Student: The target is the ricin B-type lectin domain of Ricinus communis agglutinin: PEPIVRIVGRNGLCVDVTGEEFFDGNPIQLWPCKSNTDWNQLWTLRKDSTIRSNGKCLTISKSSPRQQVVIYNCSTATVGATRWQIWDNRTIINPRSGLVLAATSGNSGTKLTVQTNIYAVSQGWLPT

The starting antibody Fv is: VH: QITLKESGPTLVKPTQTLTLTCTFSGFSLSTPNTTESWIRQPPGKALEWLASIYDDDTKEYNPSLKSRLTVTKDTSKNQVVLTMTNMDPVDTATYYCARTGPFDEDYWGQGTLVTVSS VL: DIQMTQSPSSLSTSVGDRVTITCRASQDIRIALAWYQQKPGKAPKLLIYDADILKSGVASRFSGSGSGTDFTFTISSLQPEDVATYFCQQDYDTSWTFGQGTKLEIK

A model of the two together, with the target as the first chain:
Amino acid sequence: PEPIVRIVGRNGLCVDVTGEEFFDGNPIQLWPCKSNTDWNQLWTLRKDSTIRSNGKCLTISKSSPRQQVVIYNCSTATVGATRWQIWDNRTIINPRSGLVLAATSGNSGTKLTVQTNIYAVSQGWLPT
Amino acid sequence: QITLKESGPTLVKPTQTLTLTCTFSGFSLSTPNTTESWIRQPPGKALEWLASIYDDDTKEYNPSLKSRLTVTKDTSKNQVVLTMTNMDPVDTATYYCARTGPFDEDYWGQGTLVTVSS
Amino acid sequence: DIQMTQSPSSLSTSVGDRVTITCRASQDIRIALAWYQQKPGKAPKLLIYDADILKSGVASRFSGSGSGTDFTFTISSLQPEDVATYFCQQDYDTSWTFGQGTKLEIK
Repeated sequence: PEPIVRIVGRNGLCVDVTGEEFFDGNPIQLWPCKSNTDWNQLWTLRKDSTIRSNGKCLTISKSSPRQQVVIYNCSTATVGATRWQIWDNRTIINPRSGLVLAATSGNSGTKLTVQTNIYAVSQGWLPT
Repeated sequence: QITLKESGPTLVKPTQTLTLTCTFSGFSLSTPNTTESWIRQPPGKALEWLASIYDDDTKEYNPSLKSRLTVTKDTSKNQVVLTMTNMDPVDTATYYCARTGPFDEDYWGQGTLVTVSS
Repeated sequence: DIQMTQSPSSLSTSVGDRVTITCRASQDIRIALAWYQQKPGKAPKLLIYDADILKSGVASRFSGSGSGTDFTFTISSLQPEDVATYFCQQDYDTSWTFGQGTKLEIK
């Protein structure tokens, strides 16, 4: 079985599909971690290296620093935009772009981006 | 429909300060995950990036020109403003504003030629 | 500062020919590379981003490839409307840099 986790980042906040809305292109954000079964903070770590919430993929919108990370249809997303590696040092990296998942602010509602990896607090993530 | 328009003086004397305004239509500068940038192109030469301002008001500048550049955003007027001090004839160029966003979002103004001459 | 070097600086070829333009980065920029088309008196138009992804509405005869430091832009069959100057651009770091351009003409 593929694990289903919450992904905890800076200030103890969770990776969250904004507003529980799963339309393609909807931003991913930091949000207070839920203890319920709402799908928008539950991520399946798939063997194909995708990270999925409610059947849709954590996806890079462009392979440049500061670009948004969104929820998107796994089948229609651009090649390599939906693949992630979770490293032991709490880094979540998109191998094709070489960019890492980041939250540039620690506030609730901060939209997640990709950034150049500098191993900052903004780039540390813990699957739980 | 998103459009961008550069406005400002077309002739500037050496040492003067250039102020250019980019006015956006069909798009709010409060929209998240977008970047507004200034790029110039001397006649017959390559494009040169000058500055960018992000949706969180973070600013980035071309390091070789940083001391001469200021970029600001006025969301109530839907405008981005570039100021460049101590103009010199080598700064003669067409100046463009641009907006980039997620995926393939990429919009440029038509450009404005600024001539720096005595 | 990441330098982008294009080759060739100009190219004259025939309608229907395959056109290849190369761009080399002074350091590894992974796939953070775009190709622009610019016609005289006009702003640049984005054709390709992330090295090989076509912008919506761009003709399929345009393509890009490469990663790291070496990138290639191809027009599979040159059309009269493709006469323009083509530029590569990196956005790997927070400073954008552009190649010097390749002027494409039909002989």

Tutor: Every structure and binding outcome here is predicted rather than measured.

Student: Numbering each chain sequentially, the first step changes heavy-chain threonine 100 to aspartate, heavy-chain phenylalanine 103 to tyrosine and light-chain isoleucine 31 to leucine. What happens?

Tutor: Predicted binding is weaker, so the start remains the baseline. Asp100 gains a salt bridge to target Lys62, but heavy-chain residues 101 and 103 lose their backbone hydrogen bonds to that lysine, and Leu31 loses target Ser97. Those losses may outweigh the charge pair, though no mutation is isolated.

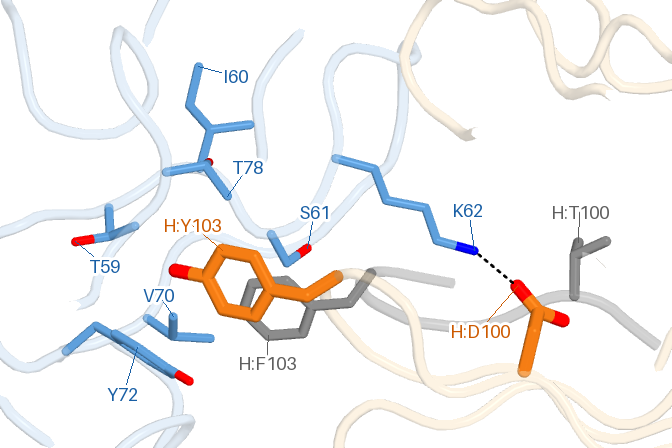
Heavy-chain phenylalanine 103 to tyrosine and threonine 100 to aspartate, with old side chains gray, new ones orange, and target residues including Ser61, Lys62 and Tyr72 blue. The close-ups each come from a single predicted structure, whose polar contacts are dashed; a bond that most other predictions lack is treated as absent in the text.

Student: What about light-chain aspartate 93 to serine?

Tutor: It scores level with the baseline, which stays. Aspartate has no steady target contact and serine only grazes target Pro65, so this side chain seems to matter little.

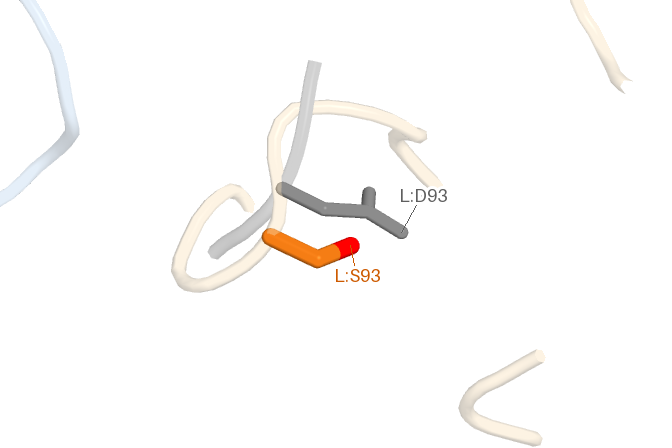
Light-chain aspartate 93 to serine, with no target residue close enough to show.

Student: And light-chain tyrosine 92 to tryptophan?

Tutor: Predicted affinity increases, making this the baseline. Tyrosine only brushes target Pro65 and Thr116, whereas tryptophan rests against Pro65 and Leu99 and its backbone hydrogen-bonds to Arg66. The larger ring plausibly reaches this nonpolar patch more easily.

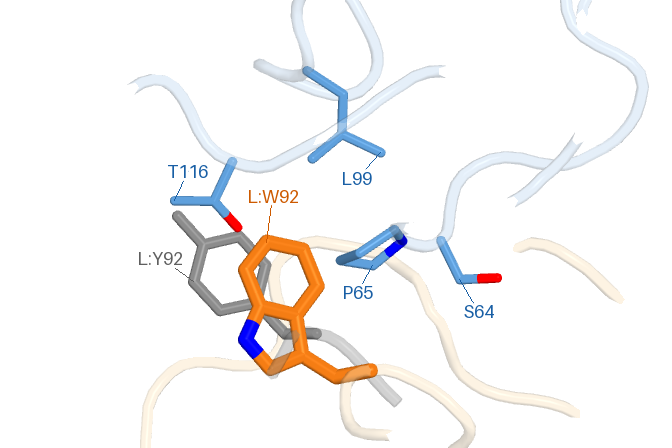
Light-chain tyrosine 92 to tryptophan, beside target Pro65, Leu99 and Thr116.

Student: Next come heavy-chain asparagine 33 to valine, heavy-chain threonine 34 to serine and light-chain tryptophan 92 to phenylalanine.

Tutor: Predicted binding is probably weaker, and the baseline holds. Val33 adds target Pro27 to its Gln68 contact, while residue 34 has no steady contact either way. Phe92 keeps target Pro65 but loses Leu99 and the Arg66 bond. Their separate effects are unclear.

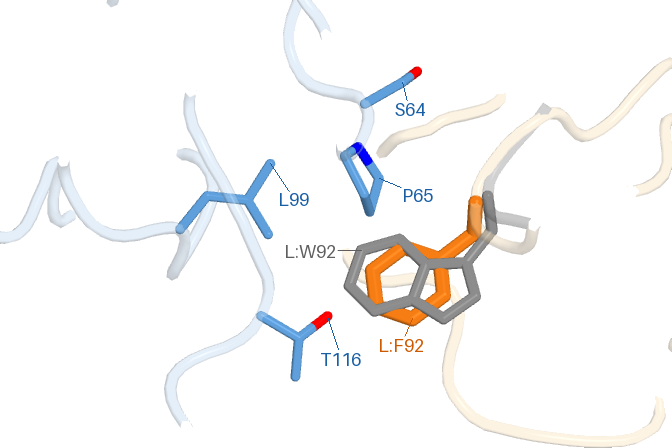
Light-chain tryptophan 92 to phenylalanine, near target Pro65 and Leu99.

Student: How about heavy-chain proline 102 to isoleucine, with light-chain isoleucine 53 to leucine and threonine 94 to proline?

Tutor: Predicted affinity is higher, and all three carry forward. Pro102 scarcely reaches target Ser61, but Ile102 lies against Ser61 and Tyr72, and neighbouring heavy-chain Phe103 gains target Ala77 and Thr78. Leu53 trades target Thr78 for Arg96, and Pro94 keeps threonine's contact with target Arg66. Fuller nonpolar packing may explain the gain, but credit belongs to the set.

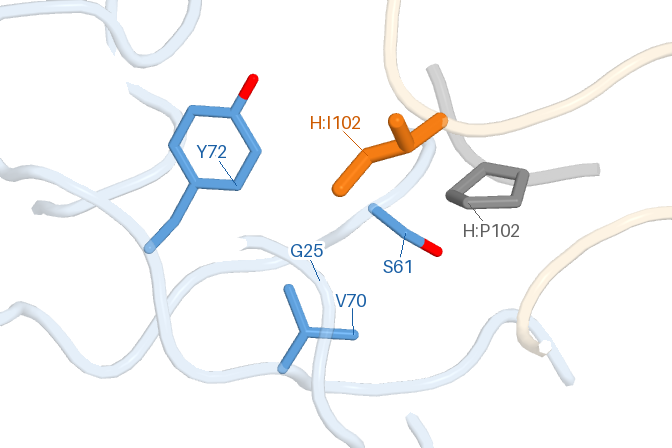
Heavy-chain proline 102 to isoleucine, beside target Ser61, Val70 and Tyr72.

Student: Take heavy-chain glutamate 60 to tryptophan, plus light-chain isoleucine 31 to phenylalanine and proline 94 to asparagine.

Tutor: That scores far below the baseline and is dropped. Glu60's salt bridge to target Arg66 disappears, and tryptophan finds no steady contact. Phe31 keeps target Arg96 but loses Ser63 and Ser97, while heavy-chain Phe103 loses contacts at target Ser61 and Lys62. Asn94's new hydrogen bond to target Arg66 apparently cannot compensate.

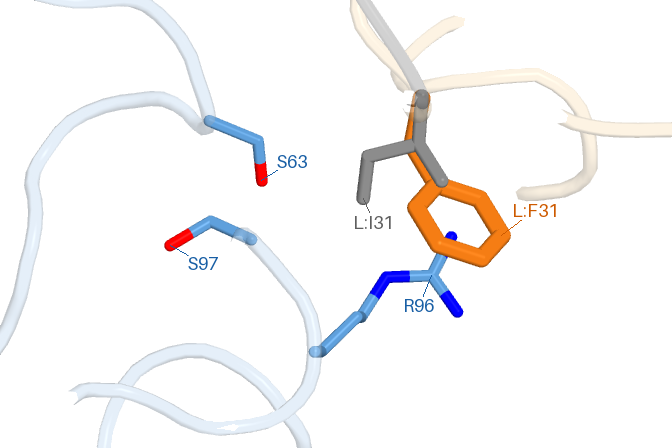
Light-chain isoleucine 31 to phenylalanine, near target Ser63, Arg96 and Ser97.

Student: What does heavy-chain isoleucine 102 to histidine do?

Tutor: It is expected to reduce affinity sharply, so isoleucine stays. Histidine hydrogen-bonds to the target's Gly25 backbone and touches Ser61 and Val70, but leaves Tyr72. Heavy-chain Asn33 and Gly101 lose their bonds to target Gly25 and Lys62, respectively. A polar ring may suit this partly nonpolar spot poorly and unsettle its neighbours.

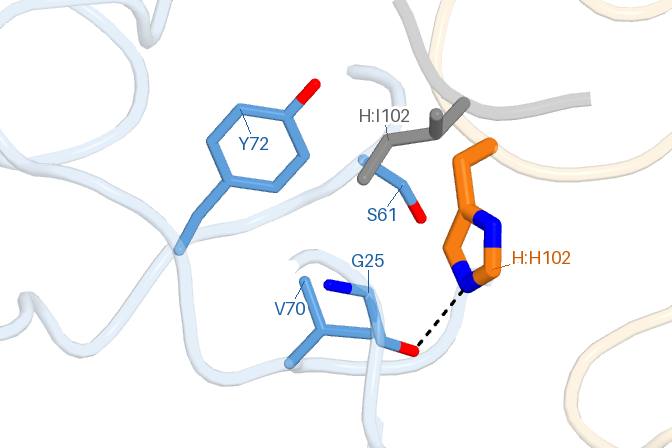
Heavy-chain isoleucine 102 to histidine, among target Gly25, Ser61, Val70 and Tyr72.

Student: And light-chain arginine 30 to glutamine?

Tutor: Predicted affinity is essentially unchanged, and arginine remains. Its hydrogen bond to the target's Gly98 backbone gives way to glancing contact with Ser97 and Gly98, suggesting that bond is dispensable.

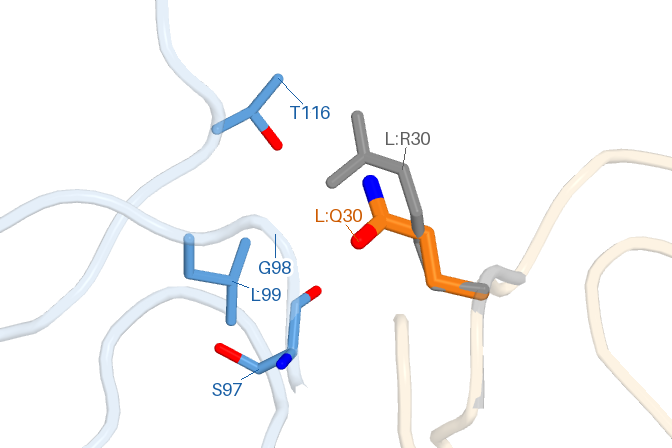
Light-chain arginine 30 to glutamine, beside target Ser97 and Gly98.

Student: What follows from heavy-chain asparagine 33 to glycine?

Tutor: Predicted affinity decreases, so the baseline stands. Glycine gives up the hydrogen bond to the target's Gly25 backbone and hardly reaches Gln68. Removing the side chain may leave a gap or loosen the loop.

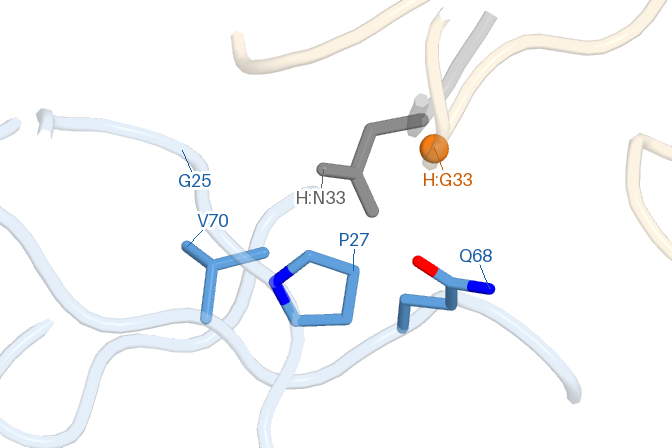
Heavy-chain asparagine 33 to glycine, near target Gly25 and Gln68.

Student: Suppose the only mutation is light-chain tryptophan 92 to phenylalanine.

Tutor: Predicted binding is about the same, and tryptophan is retained. Phenylalanine loses target Leu99 but still covers Pro65, and its backbone bonds to Arg66. On this baseline, a ring seated against Pro65 seems sufficient.

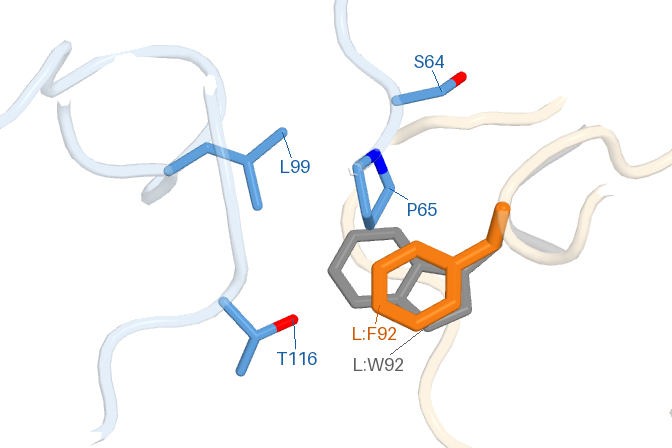
Light-chain tryptophan 92 to phenylalanine, with target Ser64, Pro65 and Leu99.

Student: How does light-chain aspartate 91 to glutamine fare?

Tutor: It scores alongside the baseline and is not adopted. Both residues hydrogen-bond to target Ser64 through their own backbone, which probably explains the tolerance.

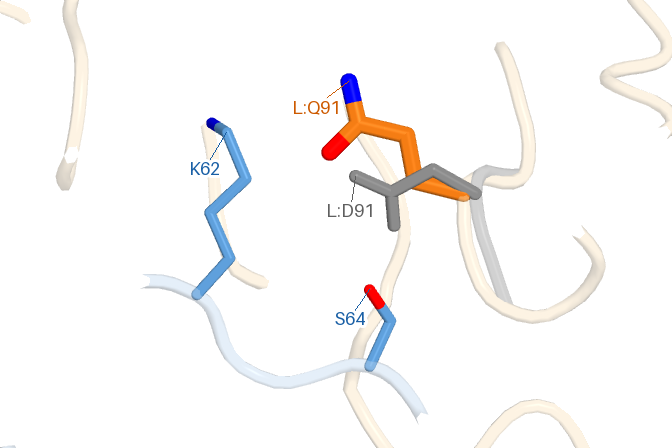
Light-chain aspartate 91 to glutamine, near target Lys62 and Ser64.

Student: Another step combines heavy-chain asparagine 33 to tyrosine, heavy-chain aspartate 55 to tyrosine and light-chain tryptophan 92 to tyrosine.

Tutor: Predicted affinity holds roughly steady, leaving the baseline in place. Tyr33 leans on target Gly25 instead of bonding to it, and Tyr55 turns a faint contact with target Gln68 into packing and a hydrogen bond. Tyr92 keeps target Pro65 and exchanges Leu99 for a bond to Thr116. Gains and losses may cancel.

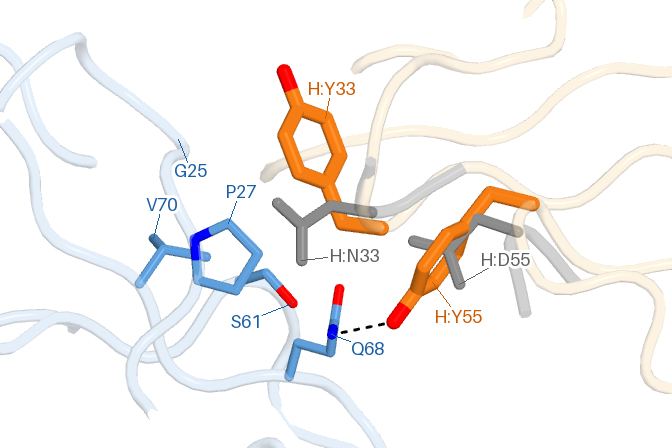
Heavy-chain asparagine 33 to tyrosine and aspartate 55 to tyrosine, near target Gly25 and Gln68.

Student: What about light-chain arginine 30 to tyrosine?

Tutor: Predicted affinity is slightly lower, so arginine stays. Tyrosine loses the bond to target Gly98 and only skims Ser97. Glutamine loses that bond too, without penalty, so the contacts leave this dip unexplained.

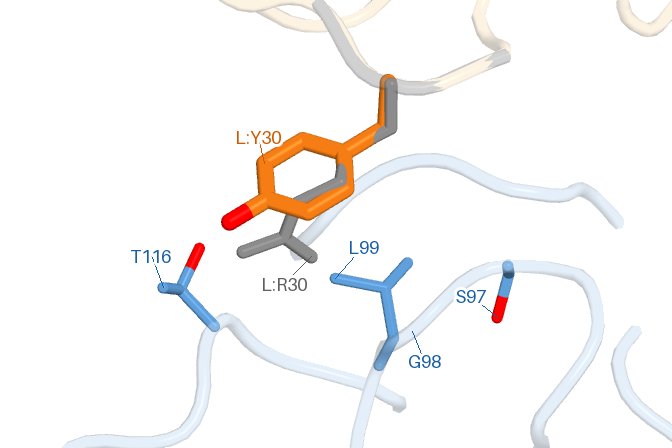
Light-chain arginine 30 to tyrosine, beside target Ser97 and Gly98.

Student: And heavy-chain asparagine 33 to valine by itself?

Tutor: This is expected to enhance affinity slightly, and it joins the baseline. Valine exchanges the bond to target Gly25 for packing against Gln68 and Val70, while heavy-chain Ile102 shifts from target Tyr72 to Gly25 and Val70. Compact packing, which glycine cannot offer, apparently replaces the hydrogen bond.

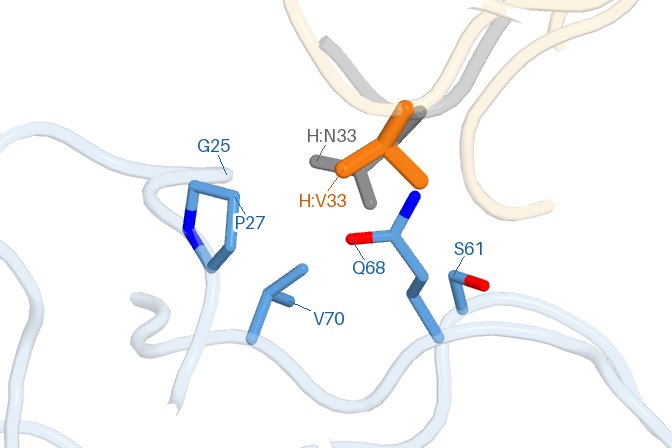
Heavy-chain asparagine 33 to valine, among target Gly25, Gln68 and Val70.

Student: What of heavy-chain isoleucine 102 to glutamine and phenylalanine 103 to leucine, with light-chain aspartate 50 to tyrosine?

Tutor: Predicted binding is far weaker, and none is kept. In the baseline, Ile102 and Phe103 cover the surface around target Ser61, and Asp50 hydrogen-bonds to target Ser63 and Arg96. The variant cannot be placed reliably, so its contacts are unknown. Changing all three may remove too much of that support.

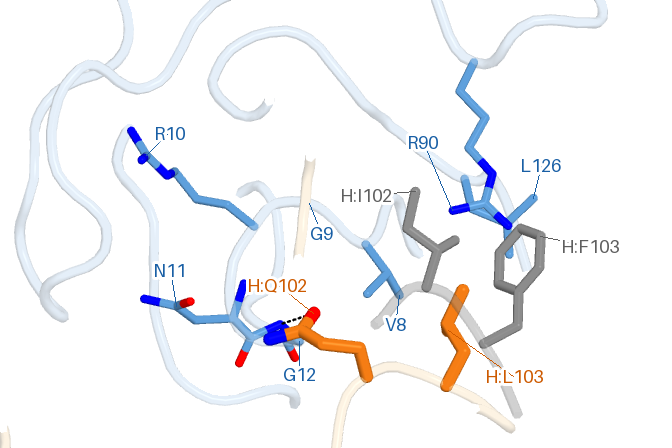
Heavy-chain phenylalanine 103 to leucine and isoleucine 102 to glutamine, with the old binder overlaid on the new pose near target Arg10, Asn11 and Arg90.

Student: Which design is best overall?

Tutor: The one with heavy-chain Val33 and Ile102 and light-chain Leu53, Trp92 and Pro94. Its predicted binding is far stronger than the start's, and its interface is modelled confidently.

Its sequence is: VH: QITLKESGPTLVKPTQTLTLTCTFSGFSLSTPVTTESWIRQPPGKALEWLASIYDDDTKEYNPSLKSRLTVTKDTSKNQVVLTMTNMDPVDTATYYCARTGIFDEDYWGQGTLVTVSS VL: DIQMTQSPSSLSTSVGDRVTITCRASQDIRIALAWYQQKPGKAPKLLIYDADLLKSGVASRFSGSGSGTDFTFTISSLQPEDVATYFCQQDWDPSWTFGQGTKLEIK

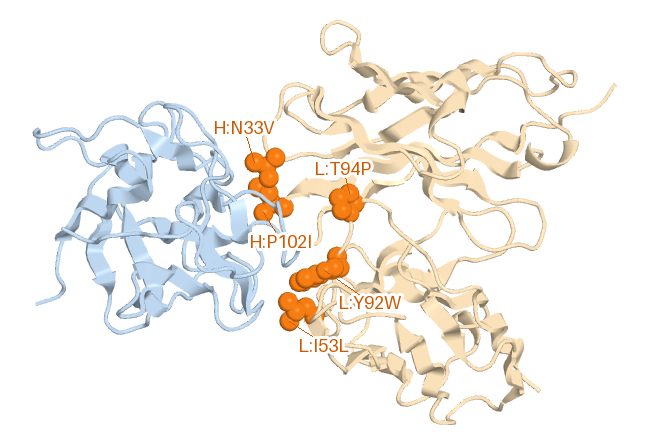
The final complex, with the target pale blue, the binder pale orange and side chains differing from the start as orange spheres.

Student: So what does this target want from a binder?

Tutor: In the heavy chain, the predictions favor nonpolar packing around target Ser61, Val70 and Tyr72: isoleucine at 102, phenylalanine at 103 and, by a small margin, valine at 33. Backbone hydrogen bonds to target Ser61 and Lys62 accompany it.

In the light chain, they favor an aromatic ring at 92 seated on target Pro65, with tryptophan or phenylalanine both serving. Ile31, Asp50, Asp52 and Leu53 supply packing and polar partners around target Ser63 and Arg96, and Pro94 meets target Arg66, though none is tested alone. Light-chain positions 30 and 91 tolerate glutamine, and 93 tolerates serine.

They disfavor heavy-chain histidine at 102 or glycine at 33 and, mildly, light-chain tyrosine at 30. Combinations replacing heavy-chain Phe103 or Glu60, or light-chain Ile31 or Asp50, also score below their baselines, even where a new salt bridge or hydrogen bond appears.